User: The target is a thioesterase superfamily protein from Conexibacter.

Target sequence: MTAGPNGPLRQTLQLRLNDFDVLGHLNQAVYHELLEQGRIALLASASADSNAYVLARVELDYRSEVPVPTPEVTVETGVERVGRSSVRLAQRVLRPDGTLAAEGAAVLVGWDAAERRSRPLSDAEREGLSARLSQAAA

Starting binder: QRIFTSRQIKRVVKFVLEYLSSLDPEPGRLRIRLEMSPDNLTVYVEYENGNMEFIFDEKGDLVRAVRRELQ

Predicted starting complex, target first:
């Protein structure tokens, strides 16, 4: 049982007081900004330019609240599947004690800005992304 | 990202969750799914007592909303 050589990417992100709602919980809409940061970092680690992809799909299950004060969360981003023109990423948001706050997936599509349509992923992109395959993709 | 920015996505999700809170303040288990294309952003919300679907145009303006209650 192994993930790809590098496995999921983990990134610690700082939270601000303005990120919490009036009930003292991390605003559920803010999760999407945190997850975007994880995807950008994942693509950069694969030598892929996030500007050459478009976000086509997000799925997110909210599992537990992140209470104020919590100074940071960890975003885990791994590659679940690499398609011809797309990549499916698995993502999690973890509290400092390891509690799962949210989990889900995102689909990025290689994008040809000039033709305004999807494009096949290059061999280099596929190789870089495959290094981040998660165990869940088995 | 050429279709929808993270700011637009945050604004849309905030709108949808506030709408849900006005209808069902204790929705239970919550799942959100977004589908994005050059023409629109569709948001699906699944919660304990039902589901909702919202369609926003390329400017992020709401075009359609549907709510379905589970019995």
């Amino acid at each position: 049982m192994t993930a790809g050589p590098n496995g999921p990417l983990r990134q610690t992100l700082q939270l601000r007081l303005n990120d919490f709602d009036v009930l003292g919980h991390l605003n559920q809409a803010v999760y999407h900004e945190l997850l975007e940061q994880g995807r950008i970092a994942l693509l950069a680690s694969a030598s892929a330019d996030s500007n050459a992809y478009v976000l086509a799909r997000v799925e997110l299950d909210y599992r537990s609240e992140v209470p104020v004060p919590t100074p940071e969360v960890t975003v885990e981003t791994g590659v679940e599947r690499v398609g011809r023109s797309s990549v499916r990423l698995a993502q999690r948001v973890l509290r400092p004690d390891g509690t799962l706050a949210a989990e889900g997936a995102a689909v990025l599509v290689g994008w040809d800005a000039a033709e305004r349509r999807s494009r096949p992923l290059s061999d280099a992109e596929r190789e870089g992304l495959s290094a981040r395959l998660s165990q869940a993709a088995a | 990202q050429r279709i929808f920015t993270s700011r637009q996505i945050k604004r849309v999700v905030k709108f949808v969750l506030e709408y849900l809170s006005s209808l069902d303040p204790e929705p239970g288990r919550l799942r959100i799914r977004l589908e994005m294309s050059p023409d629109n952003l569709t948001v699906y919300v699944e919660y304990e007592n039902g589901n909702m679907e919202f369609i926003f145009d390329e400017k992020g303006d709401l075009v359609r909303a549907v709510r379905r209650e589970l019995q």

Model: Every structure and outcome here comes from a prediction, and real binding may differ.

User: Would changing the binder's methionine 36 to aspartate make it bind better or worse?

Model: Far worse, by prediction. Met36 lies on a binder strand, resting against the target's Leu55, Ala56 and Arg57 and sharing a backbone hydrogen bond with Ala56. With aspartate, the model cannot place the binder reliably. A short, charged side chain probably suits this partly hydrophobic patch poorly. The starting design remains the incumbent, the best so far.

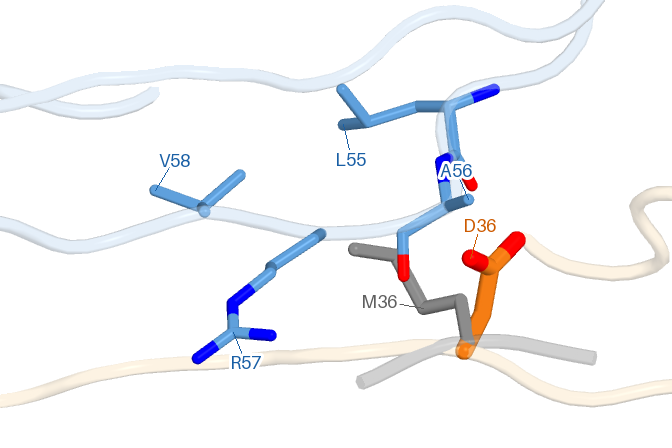
Methionine 36 to aspartate, overlaid on the earlier pose near target Leu55, Ala56, Arg57 and Val58, with the old side chain gray, the new one orange and target residues blue. In every panel, a dashed line is a polar contact in that particular model; the description keeps to bonds found in a majority of the models.

User: Good or bad for binding: lysine 10 to aspartate with methionine 36 to glutamine?

Model: Neither, as modelled, though the binder sits differently. Lys10, on the binder's helix, touches target Ala29 and forms a salt bridge with Glu33. Asp10 instead hydrogen-bonds to target His32 and pairs with Arg39, while pressing against the like-charged Glu36. Gln36 only grazes target Val54. The new pose obscures what either edit does alone, and neither is kept.

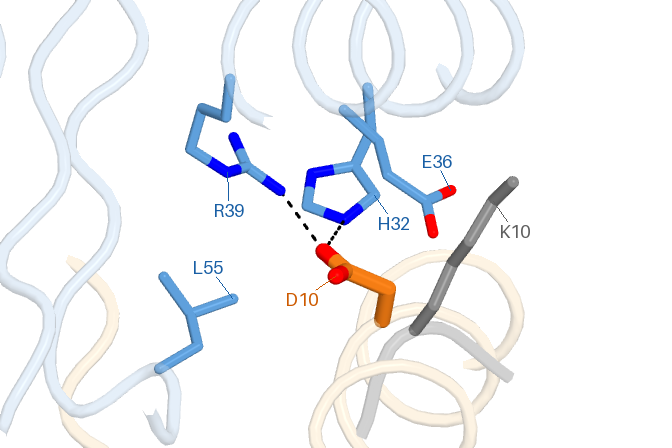
Lysine 10 to aspartate, with the old binder overlaid on the new pose, near target His32, Glu36, Arg39 and Leu55.

User: Verdict on isoleucine 3 to phenylalanine?

Model: Predicted to be beneficial. Ile3, in the binder's opening loop, leans on target Val54. Phe3 keeps that contact and also reaches Trp111, so the larger aromatic ring probably covers more hydrophobic surface. This variant becomes the incumbent.

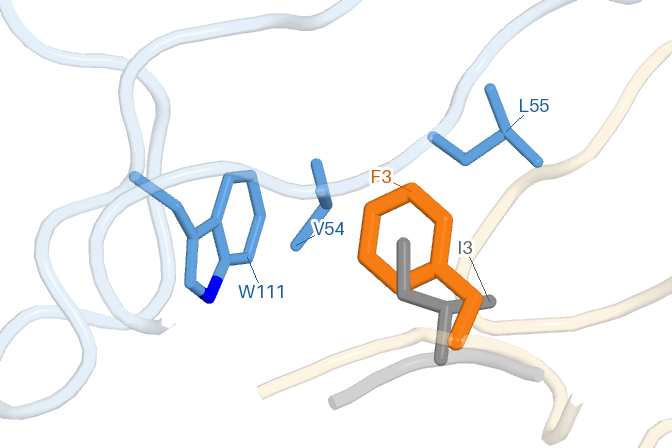
Isoleucine 3 to phenylalanine, near target Val54, Leu55 and Trp111.

User: Would arginine 2 to valine with methionine 36 to valine bind better or worse than the incumbent?

Model: Far worse, the model suggests. The binder's Arg2 only brushes target Glu36 and Val54, and Val2 makes no lasting contact. Val36 keeps target Leu55, Ala56 and the backbone hydrogen bond, but loses Arg57. Valine may be too short there, although the paired edits leave the cause open. Both are dropped.

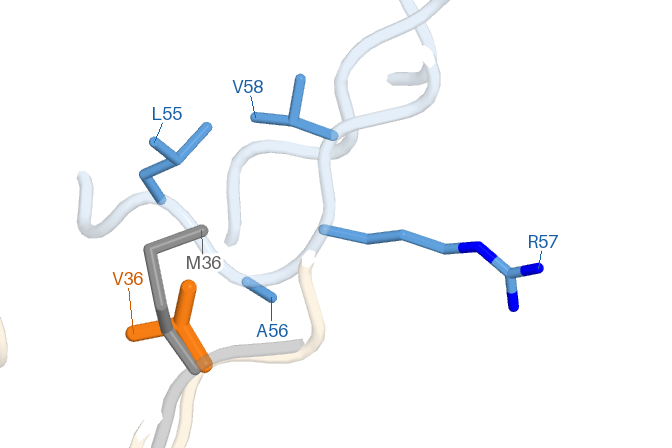
Methionine 36 to valine, near target Leu55, Ala56, Arg57 and Val58.

User: Good or bad: glycine 28 to valine?

Model: Very bad for predicted binding, so glycine stays. Neither residue holds a contact with the target from this binder loop, yet nearby Leu30 loses its packing against target Tyr62. Glycine allows backbone angles that valine resists, so the loop may need it to position the strand that follows.

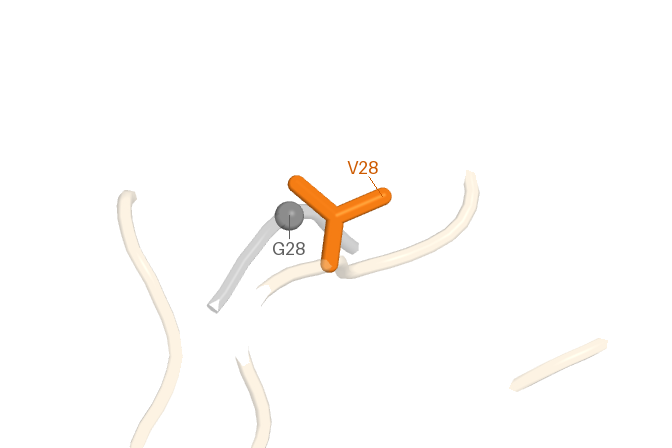
Glycine 28 to valine, with no target residue close enough to draw.

User: Verdict on methionine 36 to phenylalanine?

Model: Neutral in the prediction. Like methionine, Phe36 lies against target Leu55, Ala56 and Arg57 and keeps the backbone hydrogen bond to Ala56. In this pose, a nonpolar side chain with enough reach seems to suffice. The incumbent keeps Met36.

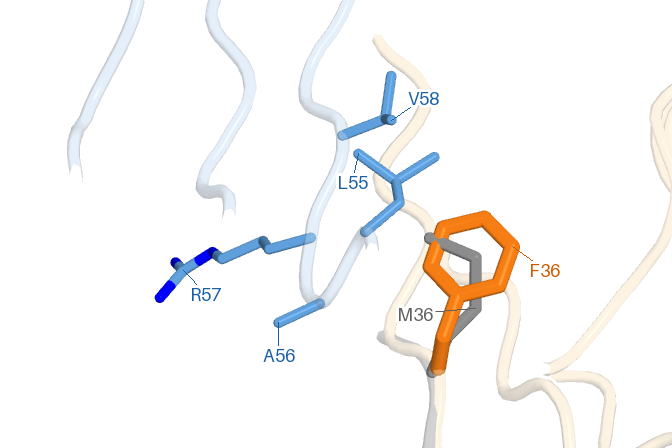
Methionine 36 to phenylalanine, near target Leu55, Ala56, Arg57 and Val58.

User: Would arginine 2 to glycine bind better or worse?

Model: Neither; the computed outcome is about the same, and Arg2 stays. Faint contacts with target Glu36 and Val54 give way to equally faint ones with Tyr53, Val54 and Leu55. The arginine seems dispensable, which suggests that Val36 caused the earlier paired loss, though it does not clear Val2.

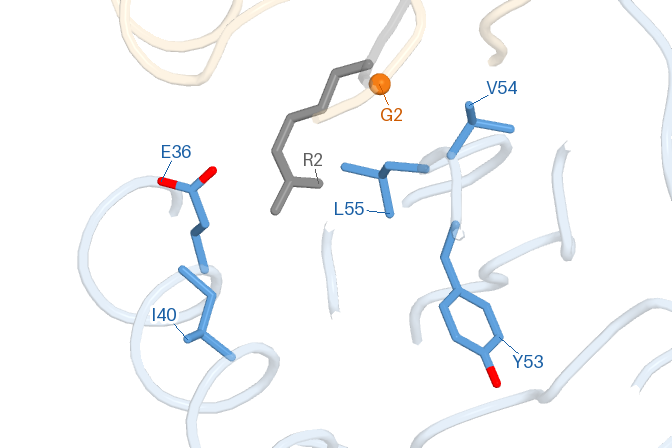
Arginine 2 to glycine, near target Glu36, Ile40, Tyr53, Val54 and Leu55.

User: Good or bad: lysine 10 to methionine?

Model: Good, according to the prediction. The binder gives up its salt bridge to target Glu33, but Met10 still lies against that residue and touches Val30 in place of Ala29. An exposed salt bridge competes with water, so nonpolar contact with this target helix may be worth more. Met10 joins Phe3 in the incumbent.

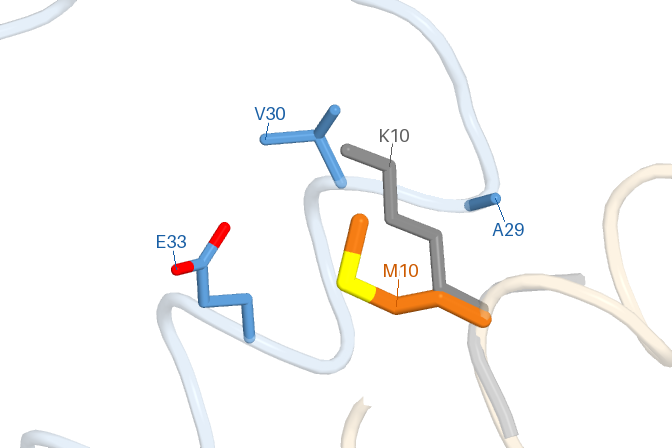
Lysine 10 to methionine, near target Ala29, Val30 and Glu33.

User: Verdict on leucine 30 to threonine?

Model: Expected to be neutral. On the binder's strand, Thr30 preserves both leucine's backbone hydrogen bond to target Tyr62 and its packing against that residue. Binder Leu17 also gains contact with Tyr62, and binder Ile32 with target Leu60, to no clear benefit. Leu30 stays.

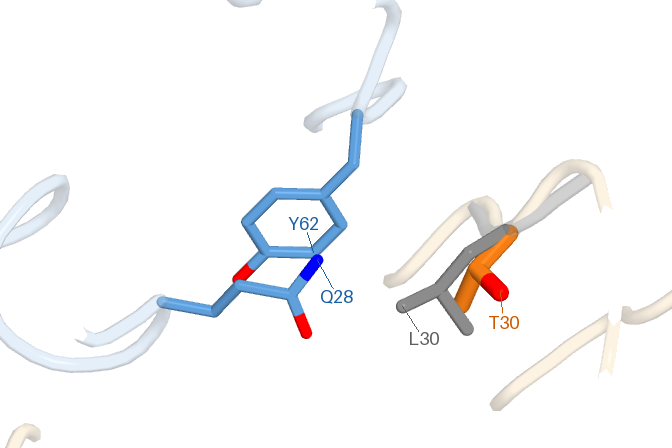
Leucine 30 to threonine, near target Gln28 and Tyr62.

User: Would leucine 30 to aspartate bind better or worse?

Model: Far worse, as modelled, and it is discarded. Asp30 retains the backbone hydrogen bond to target Tyr62 but loses the packing. Since threonine is tolerated, polarity alone is an unlikely cause. The lost contact and a charge beside the aromatic ring are more plausible.

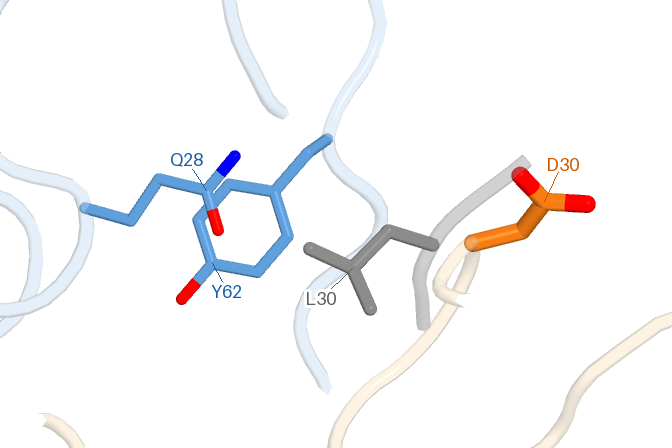
Leucine 30 to aspartate, near target Gln28 and Tyr62.

User: Good or bad: arginine 29 to histidine?

Model: Neither, by prediction. The binder's loop residue Arg29 sits near another positive charge, target Arg63, whereas His29 has no stable contact with the target. Removing that apparent repulsion brings no gain, perhaps because water already screens it. Arg29 stays.

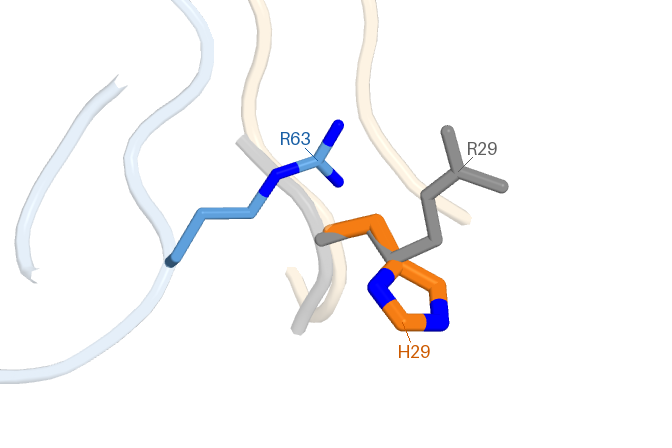
Arginine 29 to histidine, near target Arg63.

User: Verdict on leucine 34 to methionine?

Model: Computed to be neutral. Binder Leu34 rests against target Val58 and pairs with its backbone. Met34 does both and extends to target His32, but the extra contact brings no evident advantage. The incumbent is unchanged.

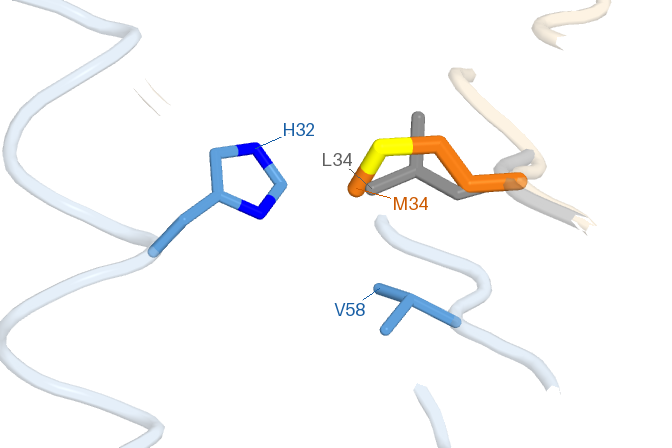
Leucine 34 to methionine, near target His32 and Val58.

User: Would phenylalanine 3 to arginine bind better or worse than the incumbent?

Model: Predicted binding is worse. Phe3 covers target Val54 and Trp111, while Arg3 settles against nothing on the target. Together with the isoleucine result, this suggests that the patch rewards hydrophobic bulk. Phe3 stays.

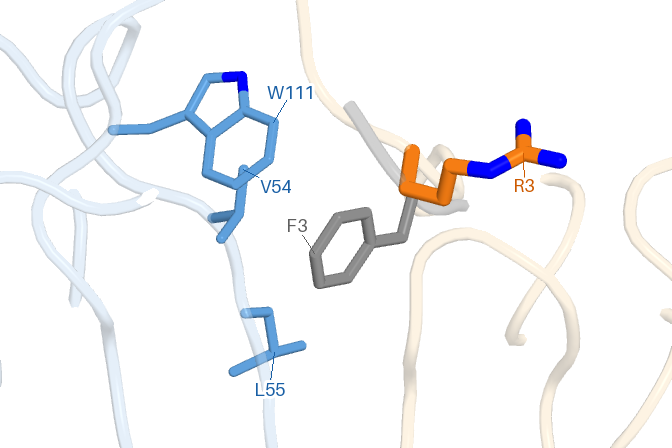
Phenylalanine 3 to arginine, near target Val54, Leu55 and Trp111.

User: Good or bad: arginine 2 to tyrosine with leucine 34 to methionine?

Model: Neither, in the model. Binder Arg2 now skims target Ser50, Asn51 and Val54, and Tyr2 makes firmer contact with Val54. Met34 again adds target His32 to its Val58 contacts. As Met34 alone is neutral, tyrosine appears to add little. Neither is kept.

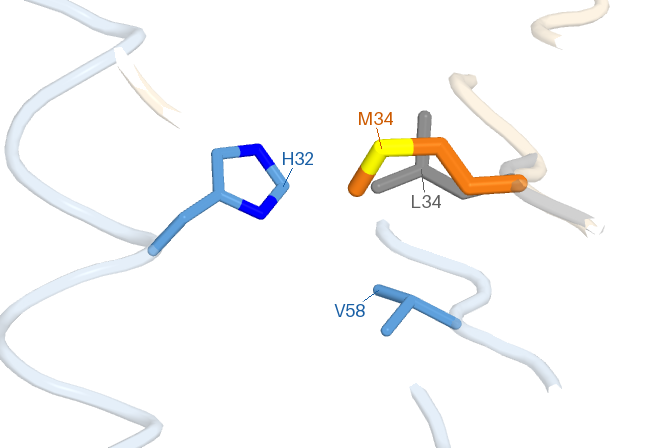
Leucine 34 to methionine, near target His32 and Val58.

User: Verdict on serine 21 to arginine with glutamate 35 to aspartate?

Model: Beneficial, by prediction. Ser21, on the binder's helix, has no lasting target contact, while the longer Arg21 hydrogen-bonds to target Gln28. On the strand, Glu35 only grazes target Ala56 and Arg57 in the incumbent, whereas Asp35 forms a salt bridge with Arg57.

Binder Ile32 also gains packing with target Leu60, and binder Arg33 with Arg57, though binder Leu34 loses its packing with Val58. Either new polar link could explain the gain, and both edits enter the incumbent.

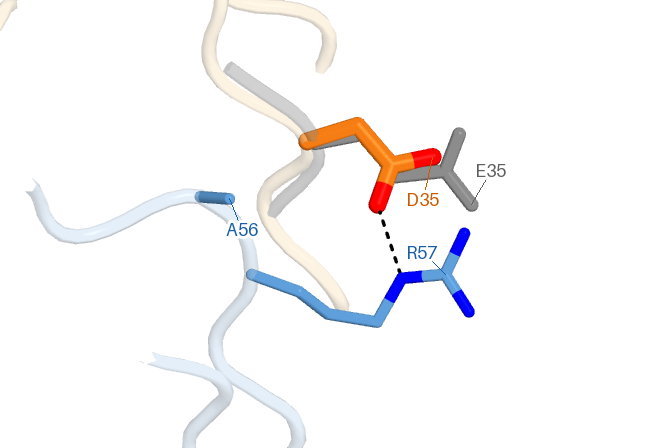
Glutamate 35 to aspartate, near target Ala56 and Arg57.

User: Would glutamine 1 to valine with isoleucine 32 to methionine bind better or worse?

Model: About the same, as computed. Val1 trades a backbone hydrogen bond with target Asn51 for contact with Trp111. Met32 keeps the backbone bond to target Leu60 and the contact with Tyr62, but no longer nestles against Leu60.

Elsewhere, binder Lys14 reaches target Ala29, and binder Arg29 pairs with Asp61 while nearing the like-charged Arg63. Binder Leu30 loses its Tyr62 packing, and binder Arg31 its salt bridge to Glu59. Gains and losses may cancel, and neither edit is kept.

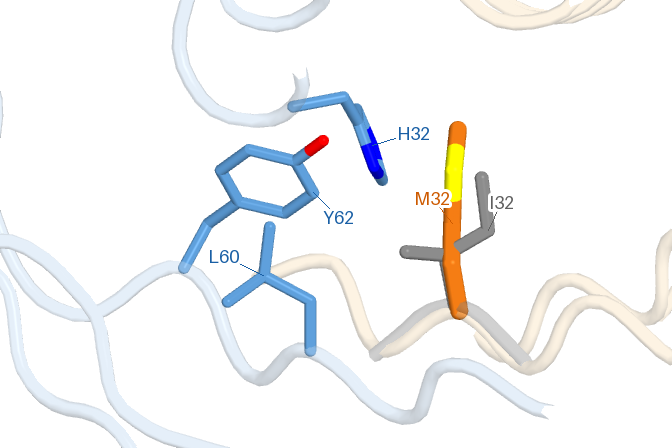
Isoleucine 32 to methionine, near target His32, Leu60 and Tyr62.

User: Good or bad: leucine 30 to alanine?

Model: Bad for predicted binding, so Leu30 stays. Ala30 keeps the backbone hydrogen bond to target Tyr62 but seems too small to reach its ring. Binder Leu17 picks up contact with Tyr62, apparently without compensating, and binder Arg29 comes close to target Arg63. At position 30, leucine and threonine both lie against Tyr62, while the less favored alanine and aspartate do not.

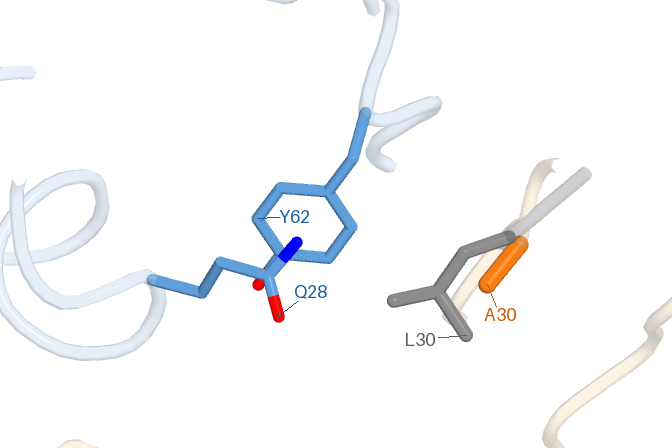
Leucine 30 to alanine, near target Gln28 and Tyr62.

User: Which design is best overall?

Model: The incumbent, carrying isoleucine 3 to phenylalanine, lysine 10 to methionine, serine 21 to arginine and glutamate 35 to aspartate. It is predicted to bind far better than the starting design, and the model is confident of its interface.

Final binder: QRFFTSRQIMRVVKFVLEYLRSLDPEPGRLRIRLDMSPDNLTVYVEYENGNMEFIFDEKGDLVRAVRRELQ

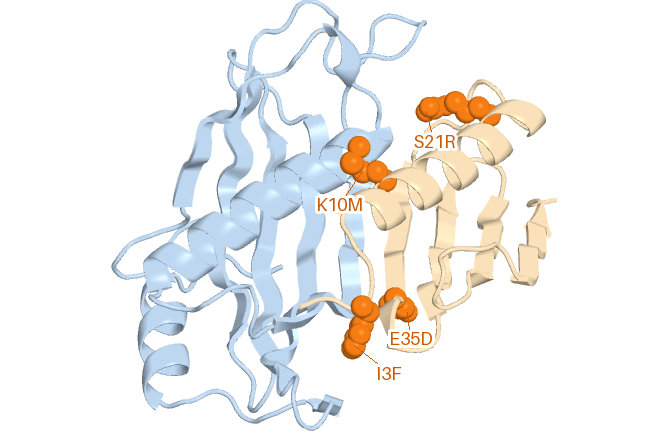
The whole final complex, with the target pale blue, the binder pale orange and side chains that differ from the start as orange spheres.

User: What does this target want from a binder?

Model: The predictions favor a strand that pairs with the target's own, with binder positions 30, 32, 34 and 36 bonding to the backbone of target Tyr62, Leu60, Val58 and Ala56. Position 30 does best with an uncharged side chain that reaches Tyr62, and position 36 with a large nonpolar one. Between them, binder Arg31 complements target Glu59 and Asp61, and binder Asp35 complements Arg57.

They also favor an aromatic ring at binder position 3 against target Val54 and Trp111, and methionine at 10 against Ala29, Val30 and Glu33. Binder Ile9, Val13 and Leu17 extend the helix's nonpolar face across target His32, Ala29 and Gln28. Binder Ser6 hydrogen-bonds to target Glu36 and binder Arg21 to Gln28, though Arg21 is favored only as a pair with Asp35.

The predictions argue against arginine at binder position 3, aspartate or alanine at 30, aspartate and probably valine at 36, and valine in place of Gly28, which matters even without touching the target.